The starting design is a nanobody (VHH) against a carboxymuconolactone decarboxylase family protein from Neobacillus. It sits on a mostly helical surface, with CDR3 lying along the target's N-terminal region and CDR2 reaching an adjacent patch. A structure prediction model supplies every pose and every verdict on binding here, and nothing has been measured.

Target sequence: METRYERGLKLLAEVVGLPAHRTKAKLDSFAPEAGIFLAEYFGDFYSRPQLDLKTREMVTLTALAATGKLPQLKVHLQAALNTGCTAEEIKEIMMQLILYTGFPTALNALDTVHEFFNEKENE

Starting nanobody: EVQLVESGGGLVQPGGSLRLSCAASGVSPDFVYMGWFRQAPGKGREFVATHFRIRNSGRTNYADSVKGRFTISRDNAGNSVYLQMNSLRAEDTAVYYCLFYGVDLGPKPEAYLYWGQGTQVTVSS

Predicted starting complex, target first:
């Protein structure tokens, strides 16, 4: 029977990929129980069938941008691409935030998106 | 222990073709990411191509400089990835490295990143 940890490892690798590997490796060296929770919690939610993975990442991008978690937003921009979001869809999500979070929050998110695409040279 | 072995490099004339292979030795994880990178003398390592699997779907992505000329493919049965390189140019000269990323669900489940040792491709008259 697959454990919560095993399920989380698979989904982190499949959905987020190399950015998740870097995040987890850092946690494993510094705060290993947080590394376990990262994998378990990710798997707990991303394994639920009610939303497909693309939709889940769109919700995740929105939440991270709205709460100003910009380093994590950048990680999940890669996951959004992996699950089939386009650059145009990602920009539209951040534009919509203007209405509900105000322009400064949306601007920070748009700046992070811009940085991500300028830095993107590897998969 | 998993080790990646590249092969298929060599000397070729401009306009020629080569096919690179990278195979994982031993008992291997289920790899979700298989890619090719290259490094020319005096330059940093740059992305070439990747095969990325999510659930039941595969995606490929290519650096702009190789689109239309290079094709990545995967043999899941052999835990191998291939790079077909056509219409080679002098600027394709580099050491080519494969990168595999996957999850090993053995006694200590964990995600692993593996690099190959590199294979030289030289495109010259």
């Amino acid at each position: 029977m697959e454990t919560r940890y095993e399920r989380g490892l698979k989904l982190l690798a499949e959905v987020v990929g190399l950015p998740a590997h870097r995040t987890k490796a850092k946690l494993d060296s510094f705060a290993p129980e947080a590394g376990i929770f990262l994998a378990e919690y990710f798997g707990d939610f991303y394994s639920r069938p009610q939303l497909d993975l693309k939709t889940r990442e769109m919700v995740t991008l929105t939440a991270l941008a709205a709460t100003g978690k910009l380093p994590q937003l950048k990680v999940h921009l890669q996951a959004a691409l992996n699950t089939g979001c386009t650059a145009e869809e990602i920009k539209e999500i951040m534009m919509q935030l203007i209405l509900y979070t105000g322009f400064p929050t949306a601007l920070n998110a748009l700046d992070t998106v811009h940085e991500f695409f300028n830095e993107k040279e590897n998969e | 222990e998993v080790q990646l072995v590249e092969s298929g490099g060599g000397l070729v004339q401009p306009g020629g073709s080569l096919r690179l292979s990278c195979a994982a030795s031993g008992v291997s994880p289920d790899f979700v990411y298989m890619g090719w990178f290259r490094q020319a003398p005096g330059k940093g390592r740059e992305f070439v191509a990747t095969h990325f699997r999510i659930r039941n779907s595969g995606r490929t992505n290519y650096a702009d400089s190789v689109k239309g000329r290079f094709t990545i493919s995967r043999d899941n049965a052999g835990n191998s990835v291939y790079l077909q390189m056509n219409s080679l140019r002098a600027e394709d000269t580099a050491v080519y490295y494969c990168l595999f990323y996957g999850v090993d669900l053995g006694p200590k489940p964990e995600a692993y990143l593996y690099w190959g040792q590199g294979t030289q491709v030289t495109v010259s008259s």

Numbering runs sequentially along each chain and follows no antibody scheme. In CDR3, Tyr101 lies against the target's Ala13, Gly17, Leu18 and His21, while Val103, Leu105 and Pro109 together cover its Glu6, Leu9 and Lys10. The nanobody's Glu110 hydrogen bonds to the target's Tyr5 and forms a salt bridge with Lys24, close to the like-charged Asp28. In CDR2, Phe52 and Ile54 meet the patch around the target's Glu14, Asn82 and Thr83. Each step below edits the incumbent, meaning the best design so far, and is compared with it.

Step 1, Ala111Leu/Leu113Glu, ranks far worse than the starting design. Both edits are in CDR3, where Ala111 only grazes the target's Leu9 and His21, and Leu113 rests on His21. The variant adds bulk at one site and a negative charge at the other. The model cannot place it confidently, so there are no new contacts to read and neither edit can be blamed individually.

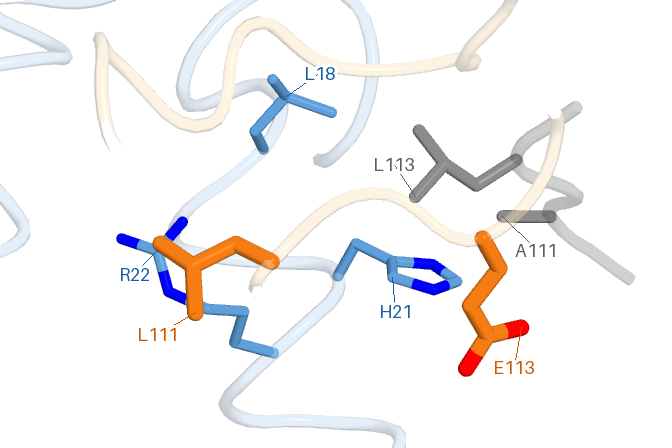
Ala111Leu/Leu113Glu laid onto the earlier design's pose near the target's Leu18, His21 and Arg22, with old side chains gray, new ones orange and target residues blue. Each close-up shows one of several predicted models, with close polar atoms joined by dashes; the discussion ignores those that don't recur across predictions.

Step 2, Tyr101Trp/Leu113Ile, also scores far below the starting design. Tyr101 lies over the target's Gly17 and its neighbors, and Leu113 shares His21 with it. A larger ring and a beta-branched side chain could each disturb that fit, but without a reliable pose this remains a guess.

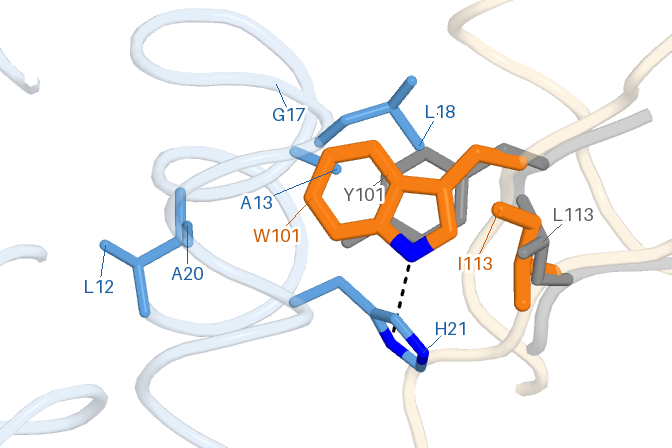
Tyr101Trp/Leu113Ile beside the target's Ala13, Gly17, Leu18 and His21.

Step 3, Glu110Asn/Ala111Leu, comes out far ahead in the prediction and becomes the incumbent. Asn110 gives up the glutamate's salt bridge and its bond to Tyr5, and hydrogen bonds to both Lys24 and Asp28 on the target. A neutral amide can donate and accept hydrogen bonds, which suits a pair of opposite charges better than a carboxylate that repels one of them.

Leu111 now fills the space among the target's Leu9, Ala13, Ala20, His21 and Lys24, which alanine hardly reaches. Tyr101 also gains a hydrogen bond to the backbone of target Gly17, and the Pro109 backbone gains one to target Tyr5. Relieved repulsion and added burial are both plausible contributors. Since Leu111 also appears in step 1, it evidently does not guarantee a gain.

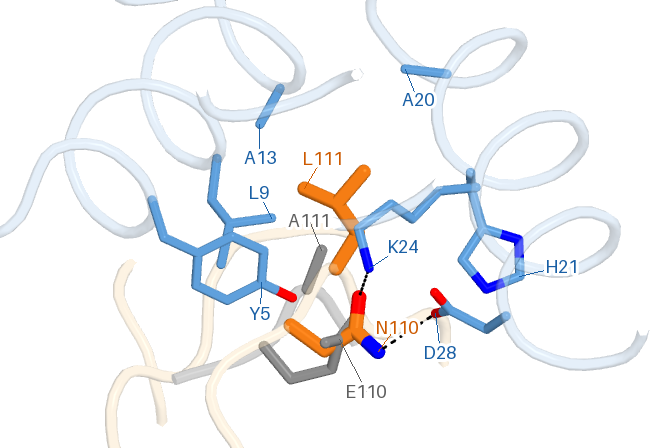
Glu110Asn/Ala111Leu with the target's Tyr5, Leu9, Ala13, Ala20, His21, Lys24 and Asp28.

Step 4, Val32Ile/Asn110Trp, is far inferior by the score. In CDR1, Ile32 keeps valine's contact with the target's Ala13 and extends to Glu14. Trp110, however, loses the hydrogen bonds to Lys24 and Asp28 and merely brushes the target's Leu9. That loss is the likelier cause, although Tyr33 and Phe52 on the nanobody shed contacts too.

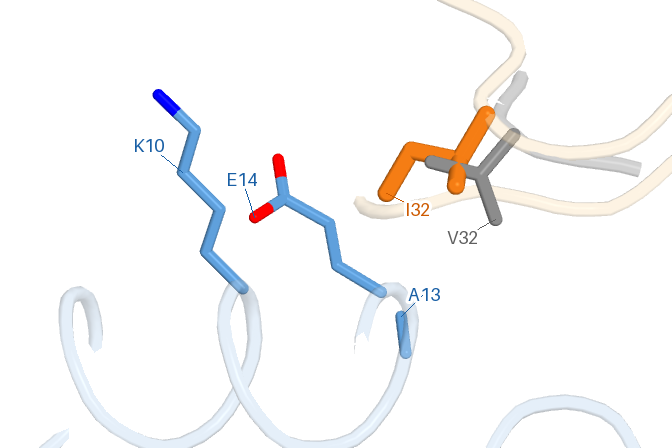
Val32Ile next to the target's Lys10, Ala13 and Glu14.

Step 5, Phe52Lys/Tyr112Lys, is predicted to be roughly neutral, so the incumbent stays. In CDR2, Phe52 lies against the target's Glu14, Gly17 and Asn82, whereas Lys52 hydrogen bonds to Asn82. Position 112 in CDR3 scarcely meets the target's His21 with either side chain. Neither aromatic ring seems essential, and the new polar contact may make up for the lost packing.

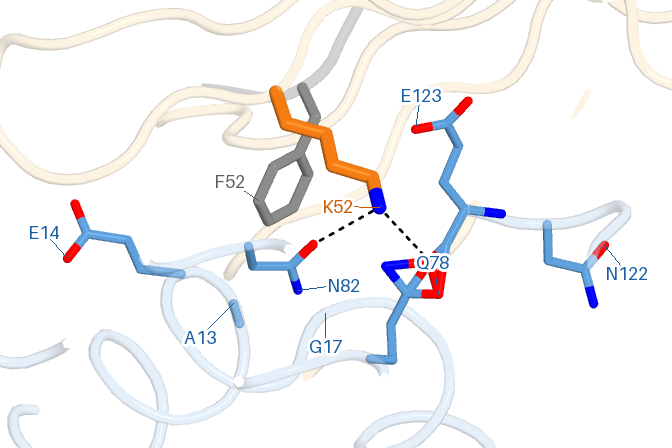
Phe52Lys near the target's Glu14, Gly17 and Asn82.

Step 6, Phe52Trp/Asn110Phe, ranks far worse. Despite its size, Trp52 keeps only the contact with the target's Asn82. Phe110 behaves like the tryptophan tried there, skimming the target's Leu9 with no bonds to Lys24 or Asp28, and the Pro109 backbone loses its bond to target Tyr5. Two different pairs now suggest that an aromatic at 110 is a poor match for this charged site, though neither isolates it.

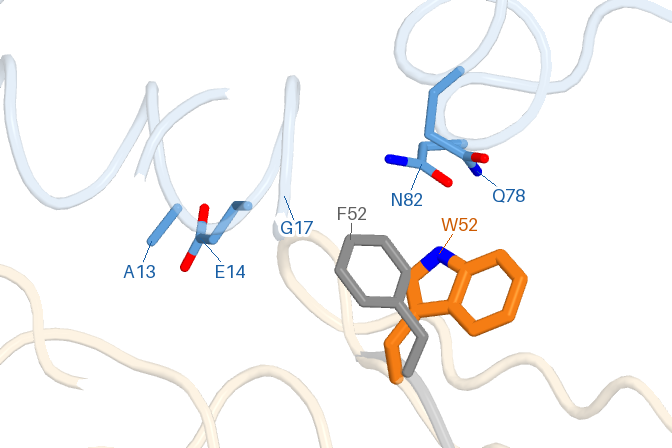
Phe52Trp near the target's Glu14, Gly17 and Asn82.

Step 7, Leu105Tyr/Asn110Ser, scores about level with the incumbent and is not kept. Tyr105 rests on the target's Glu6 just as leucine does. Ser110 preserves the hydrogen bonds to Lys24 and Asp28, since a hydroxyl can also both donate and accept. In this background, a small neutral polar group appears to be enough.

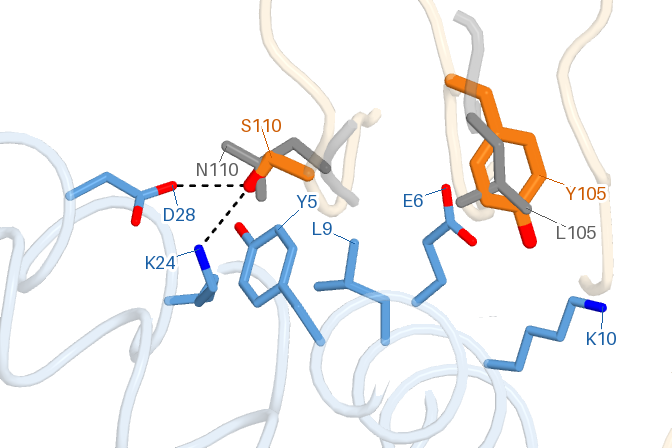
Leu105Tyr/Asn110Ser with the target's Glu6, Lys24 and Asp28.

Step 8, Ile54Ser/Tyr101Thr, is predicted to be strongly deleterious. In the incumbent, Ile54 nestles among the target's Glu14, Val15, Leu53 and Thr83, while Tyr101 provides broad packing and the bond to the Gly17 backbone. Small polar replacements probably weaken CDR2 and CDR3 at once, but no dependable pose emerges to show which matters more.

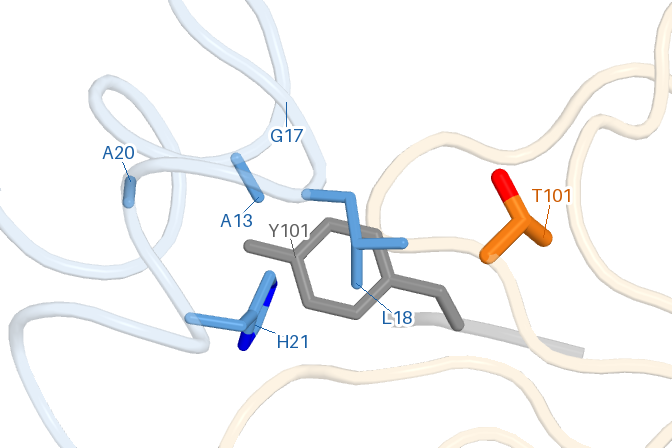
Tyr101Thr beside the target's Ala13, Gly17, Leu18 and His21.

Step 9, Ile54Val/Leu99Ile, comes out behind. Val54, one carbon shorter, keeps the target's Glu14 and picks up Asn82 but no longer reaches Val15, Leu53 or Thr83. At the base of CDR3, Ile99 loses leucine's contact with the target's Leu18. Both edits look conservative, yet each gives up nonpolar packing, which may explain the drop.

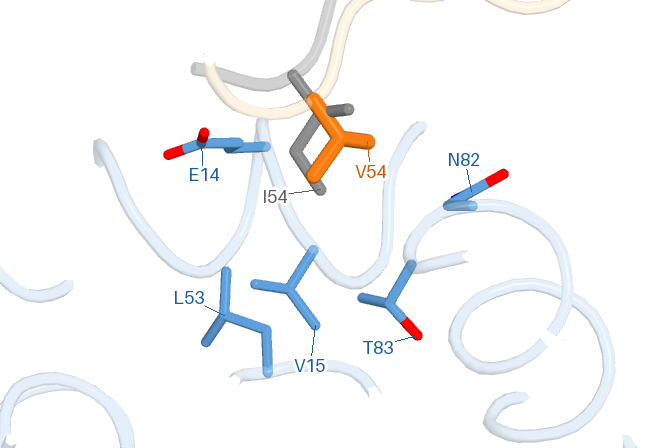
Ile54Val with the target's Glu14, Val15, Leu53, Asn82 and Thr83.

Step 10, Arg53Ser/Tyr101Thr, scores far below the incumbent. Arg53 in CDR2 has only a marginal contact with the target's Glu14, and serine has no steady one. Thr101 retains the target's His21 but loses Ala13, Gly17, Leu18 and the backbone hydrogen bond. New contacts from the nanobody's Gly102 and Leu113 do not compensate. The missing tyrosine is the stronger suspect, in keeping with steps 2 and 8.

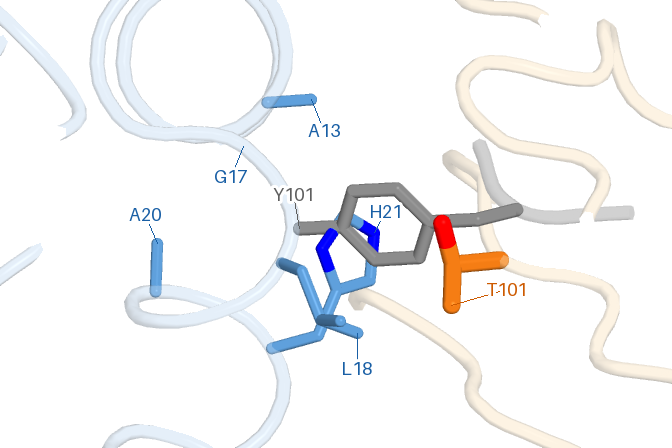
Tyr101Thr with the target's Ala13, Gly17, Leu18, Ala20 and His21.

Step 11, Tyr33Gly/Leu113Glu, ranks better and takes over as the incumbent. Gly33 in CDR1 gives up tyrosine's contact with the target's Leu18. Where Leu113 simply rests on the target's His21, Glu113 lies along Leu18, His21 and Arg22, hydrogen bonds to the histidine and forms a salt bridge with the arginine. Glutamate suits this spot because its carbon chain can pack while its tip meets a positive charge. The nanobody's Arg53 also gains a salt bridge with target Glu14.

Glu113 and Leu111 are the same pair as in step 1, now accompanied by Asn110 and Gly33. Removing the nearby negative charge at 110 or the ring at 33 may be what lets them work, but these variants cannot separate the two explanations.

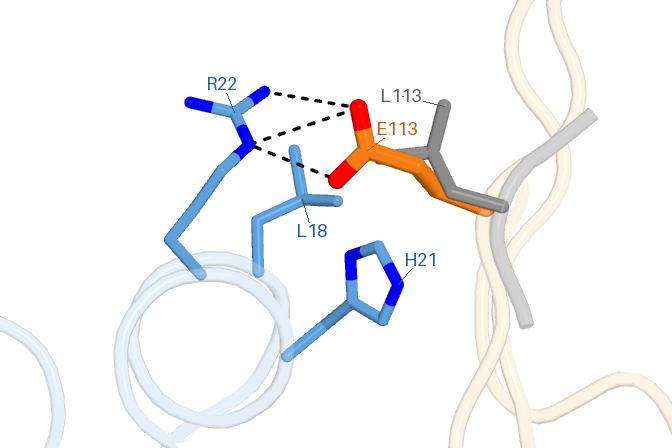
Leu113Glu with the target's Leu18, His21 and Arg22.

Step 12, Gly102Leu/Leu111Ile, falls far behind in the prediction. Gly102 in CDR3 sits just at the edge of the target's Ala13, and leucine there finds no lasting contact. Ile111 holds on to the target's Leu9, Leu12, Ala13 and His21 but loses Ala20 and Lys24, and the nanobody's Leu99 comes off target Leu18. Earlier branching may fill the site at 111 less well, or the loop may need glycine's flexibility at 102.

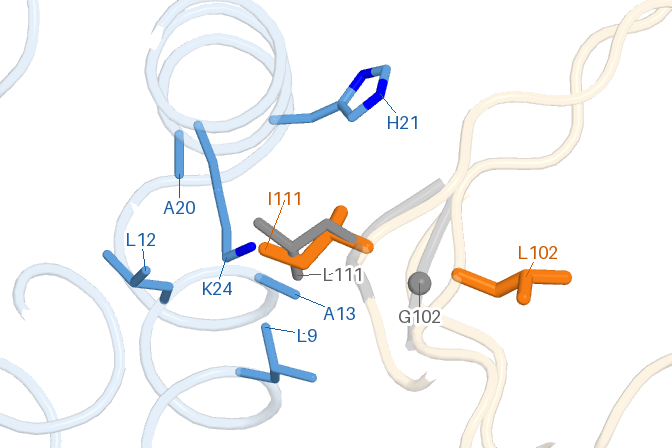
Gly102Leu/Leu111Ile near the target's Leu9, Leu12, Ala13, Ala20, His21 and Lys24.

Step 13, Asn110Ser/Glu113Asp, is far inferior by the score. The edits shorten the side chains that bond to the target's Lys24 and Asp28 and to its His21 and Arg22, and the model finds no convincing pose. Serine is tolerated in step 7, so suspicion falls on aspartate, which keeps the charge but has less reach. The background has changed since then, however, and the combination could be responsible.

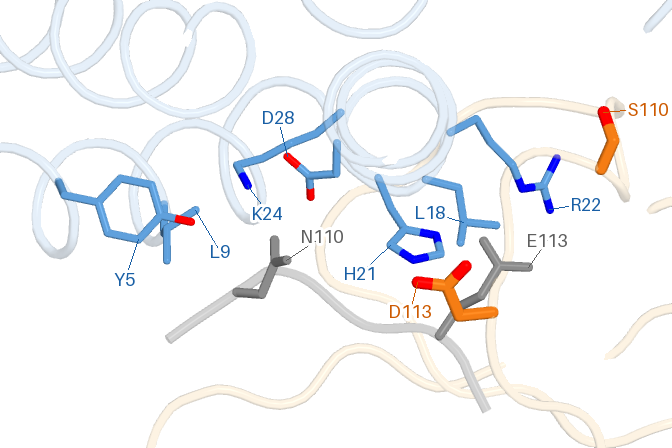
Asn110Ser/Glu113Asp laid onto the earlier design's pose near the target's His21, Arg22, Lys24 and Asp28.

Step 14, Pro109Ile/Leu111His, ranks far worse. Pro109 lies against the target's Tyr5 and Glu6, with a backbone hydrogen bond to Tyr5, and Leu111 occupies a largely nonpolar site. Losing proline's rigidity or burying a polar ring could each be costly, but the pose is too uncertain to tell.

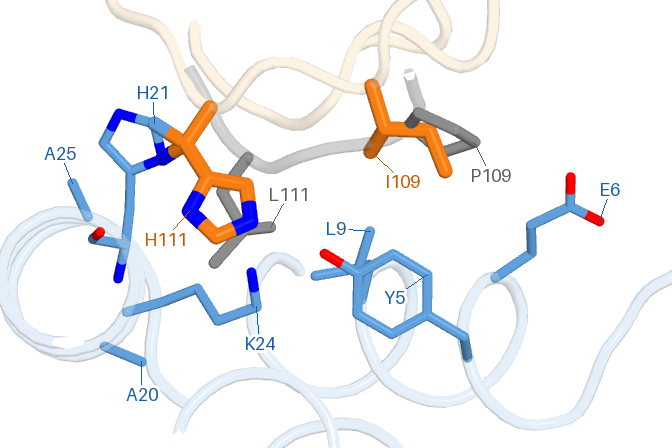
Pro109Ile/Leu111His near the target's Tyr5, Glu6, Leu9, Ala20, His21 and Lys24.

Step 15, Phe31Pro/Arg55Gly, is predicted to be beneficial, and both edits are kept. Position 31 in CDR1 has no steady target contact before or after. Position 55 in CDR2 bonds to the target's Glu14 through its backbone, which glycine does just as arginine does. The contacts do not explain the gain, though an effect on loop shape is possible.

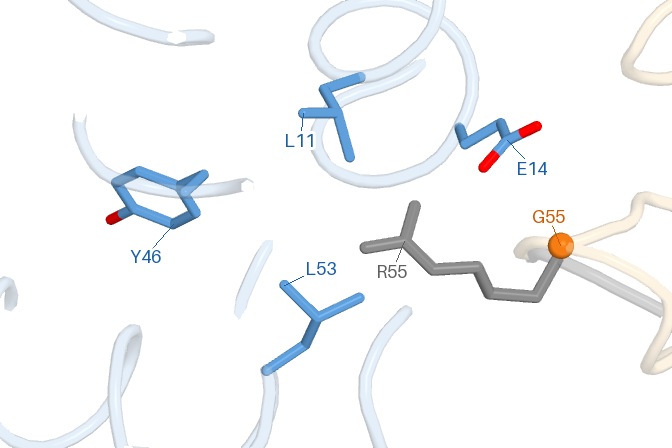
Arg55Gly near the target's Leu11, Glu14, Tyr46 and Leu53.

That makes the best design the one carrying Phe31Pro/Tyr33Gly/Arg55Gly/Glu110Asn/Ala111Leu/Leu113Glu. It scores far above the start, and its interface is predicted with confidence.

Final nanobody: EVQLVESGGGLVQPGGSLRLSCAASGVSPDPVGMGWFRQAPGKGREFVATHFRIGNSGRTNYADSVKGRFTISRDNAGNSVYLQMNSLRAEDTAVYYCLFYGVDLGPKPNLYEYWGQGTQVTVSS

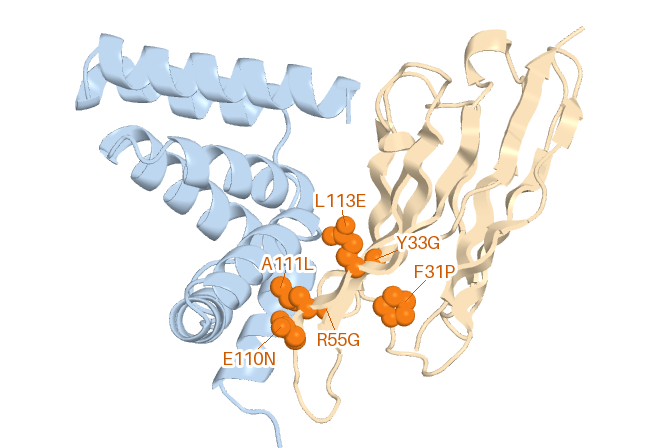
The whole final complex, with the target pale blue, the nanobody pale orange and side chains that differ from the start as orange spheres.

For this target, the predictions favor a CDR3 that combines close packing with well-matched polar groups, bearing in mind that every edit was tested as part of a pair. They favor leucine at 111 among the target's Leu9, Leu12, Ala13, Ala20 and His21, and a small neutral hydrogen bonder, preferably asparagine, at 110 facing its Lys24 and Asp28. With those in place and glycine at 33, they favor glutamate at 113 to reach the target's His21 and Arg22.

The supporting residues worth keeping are Tyr101 and Leu99 against the target's Gly17 and Leu18, Pro109 on its Tyr5, and Ile54 and Arg53 around its Glu14. Positions 52, 105 and 112 look more tolerant, and the contact at 55 needs only a backbone. The predictions argue against aromatics at 110, replacing Tyr101, adding bulk at 102, and shortening the side chains at 54 or 113. They also discourage isoleucine or histidine at 111, where shape seems to matter as well as hydrophobicity.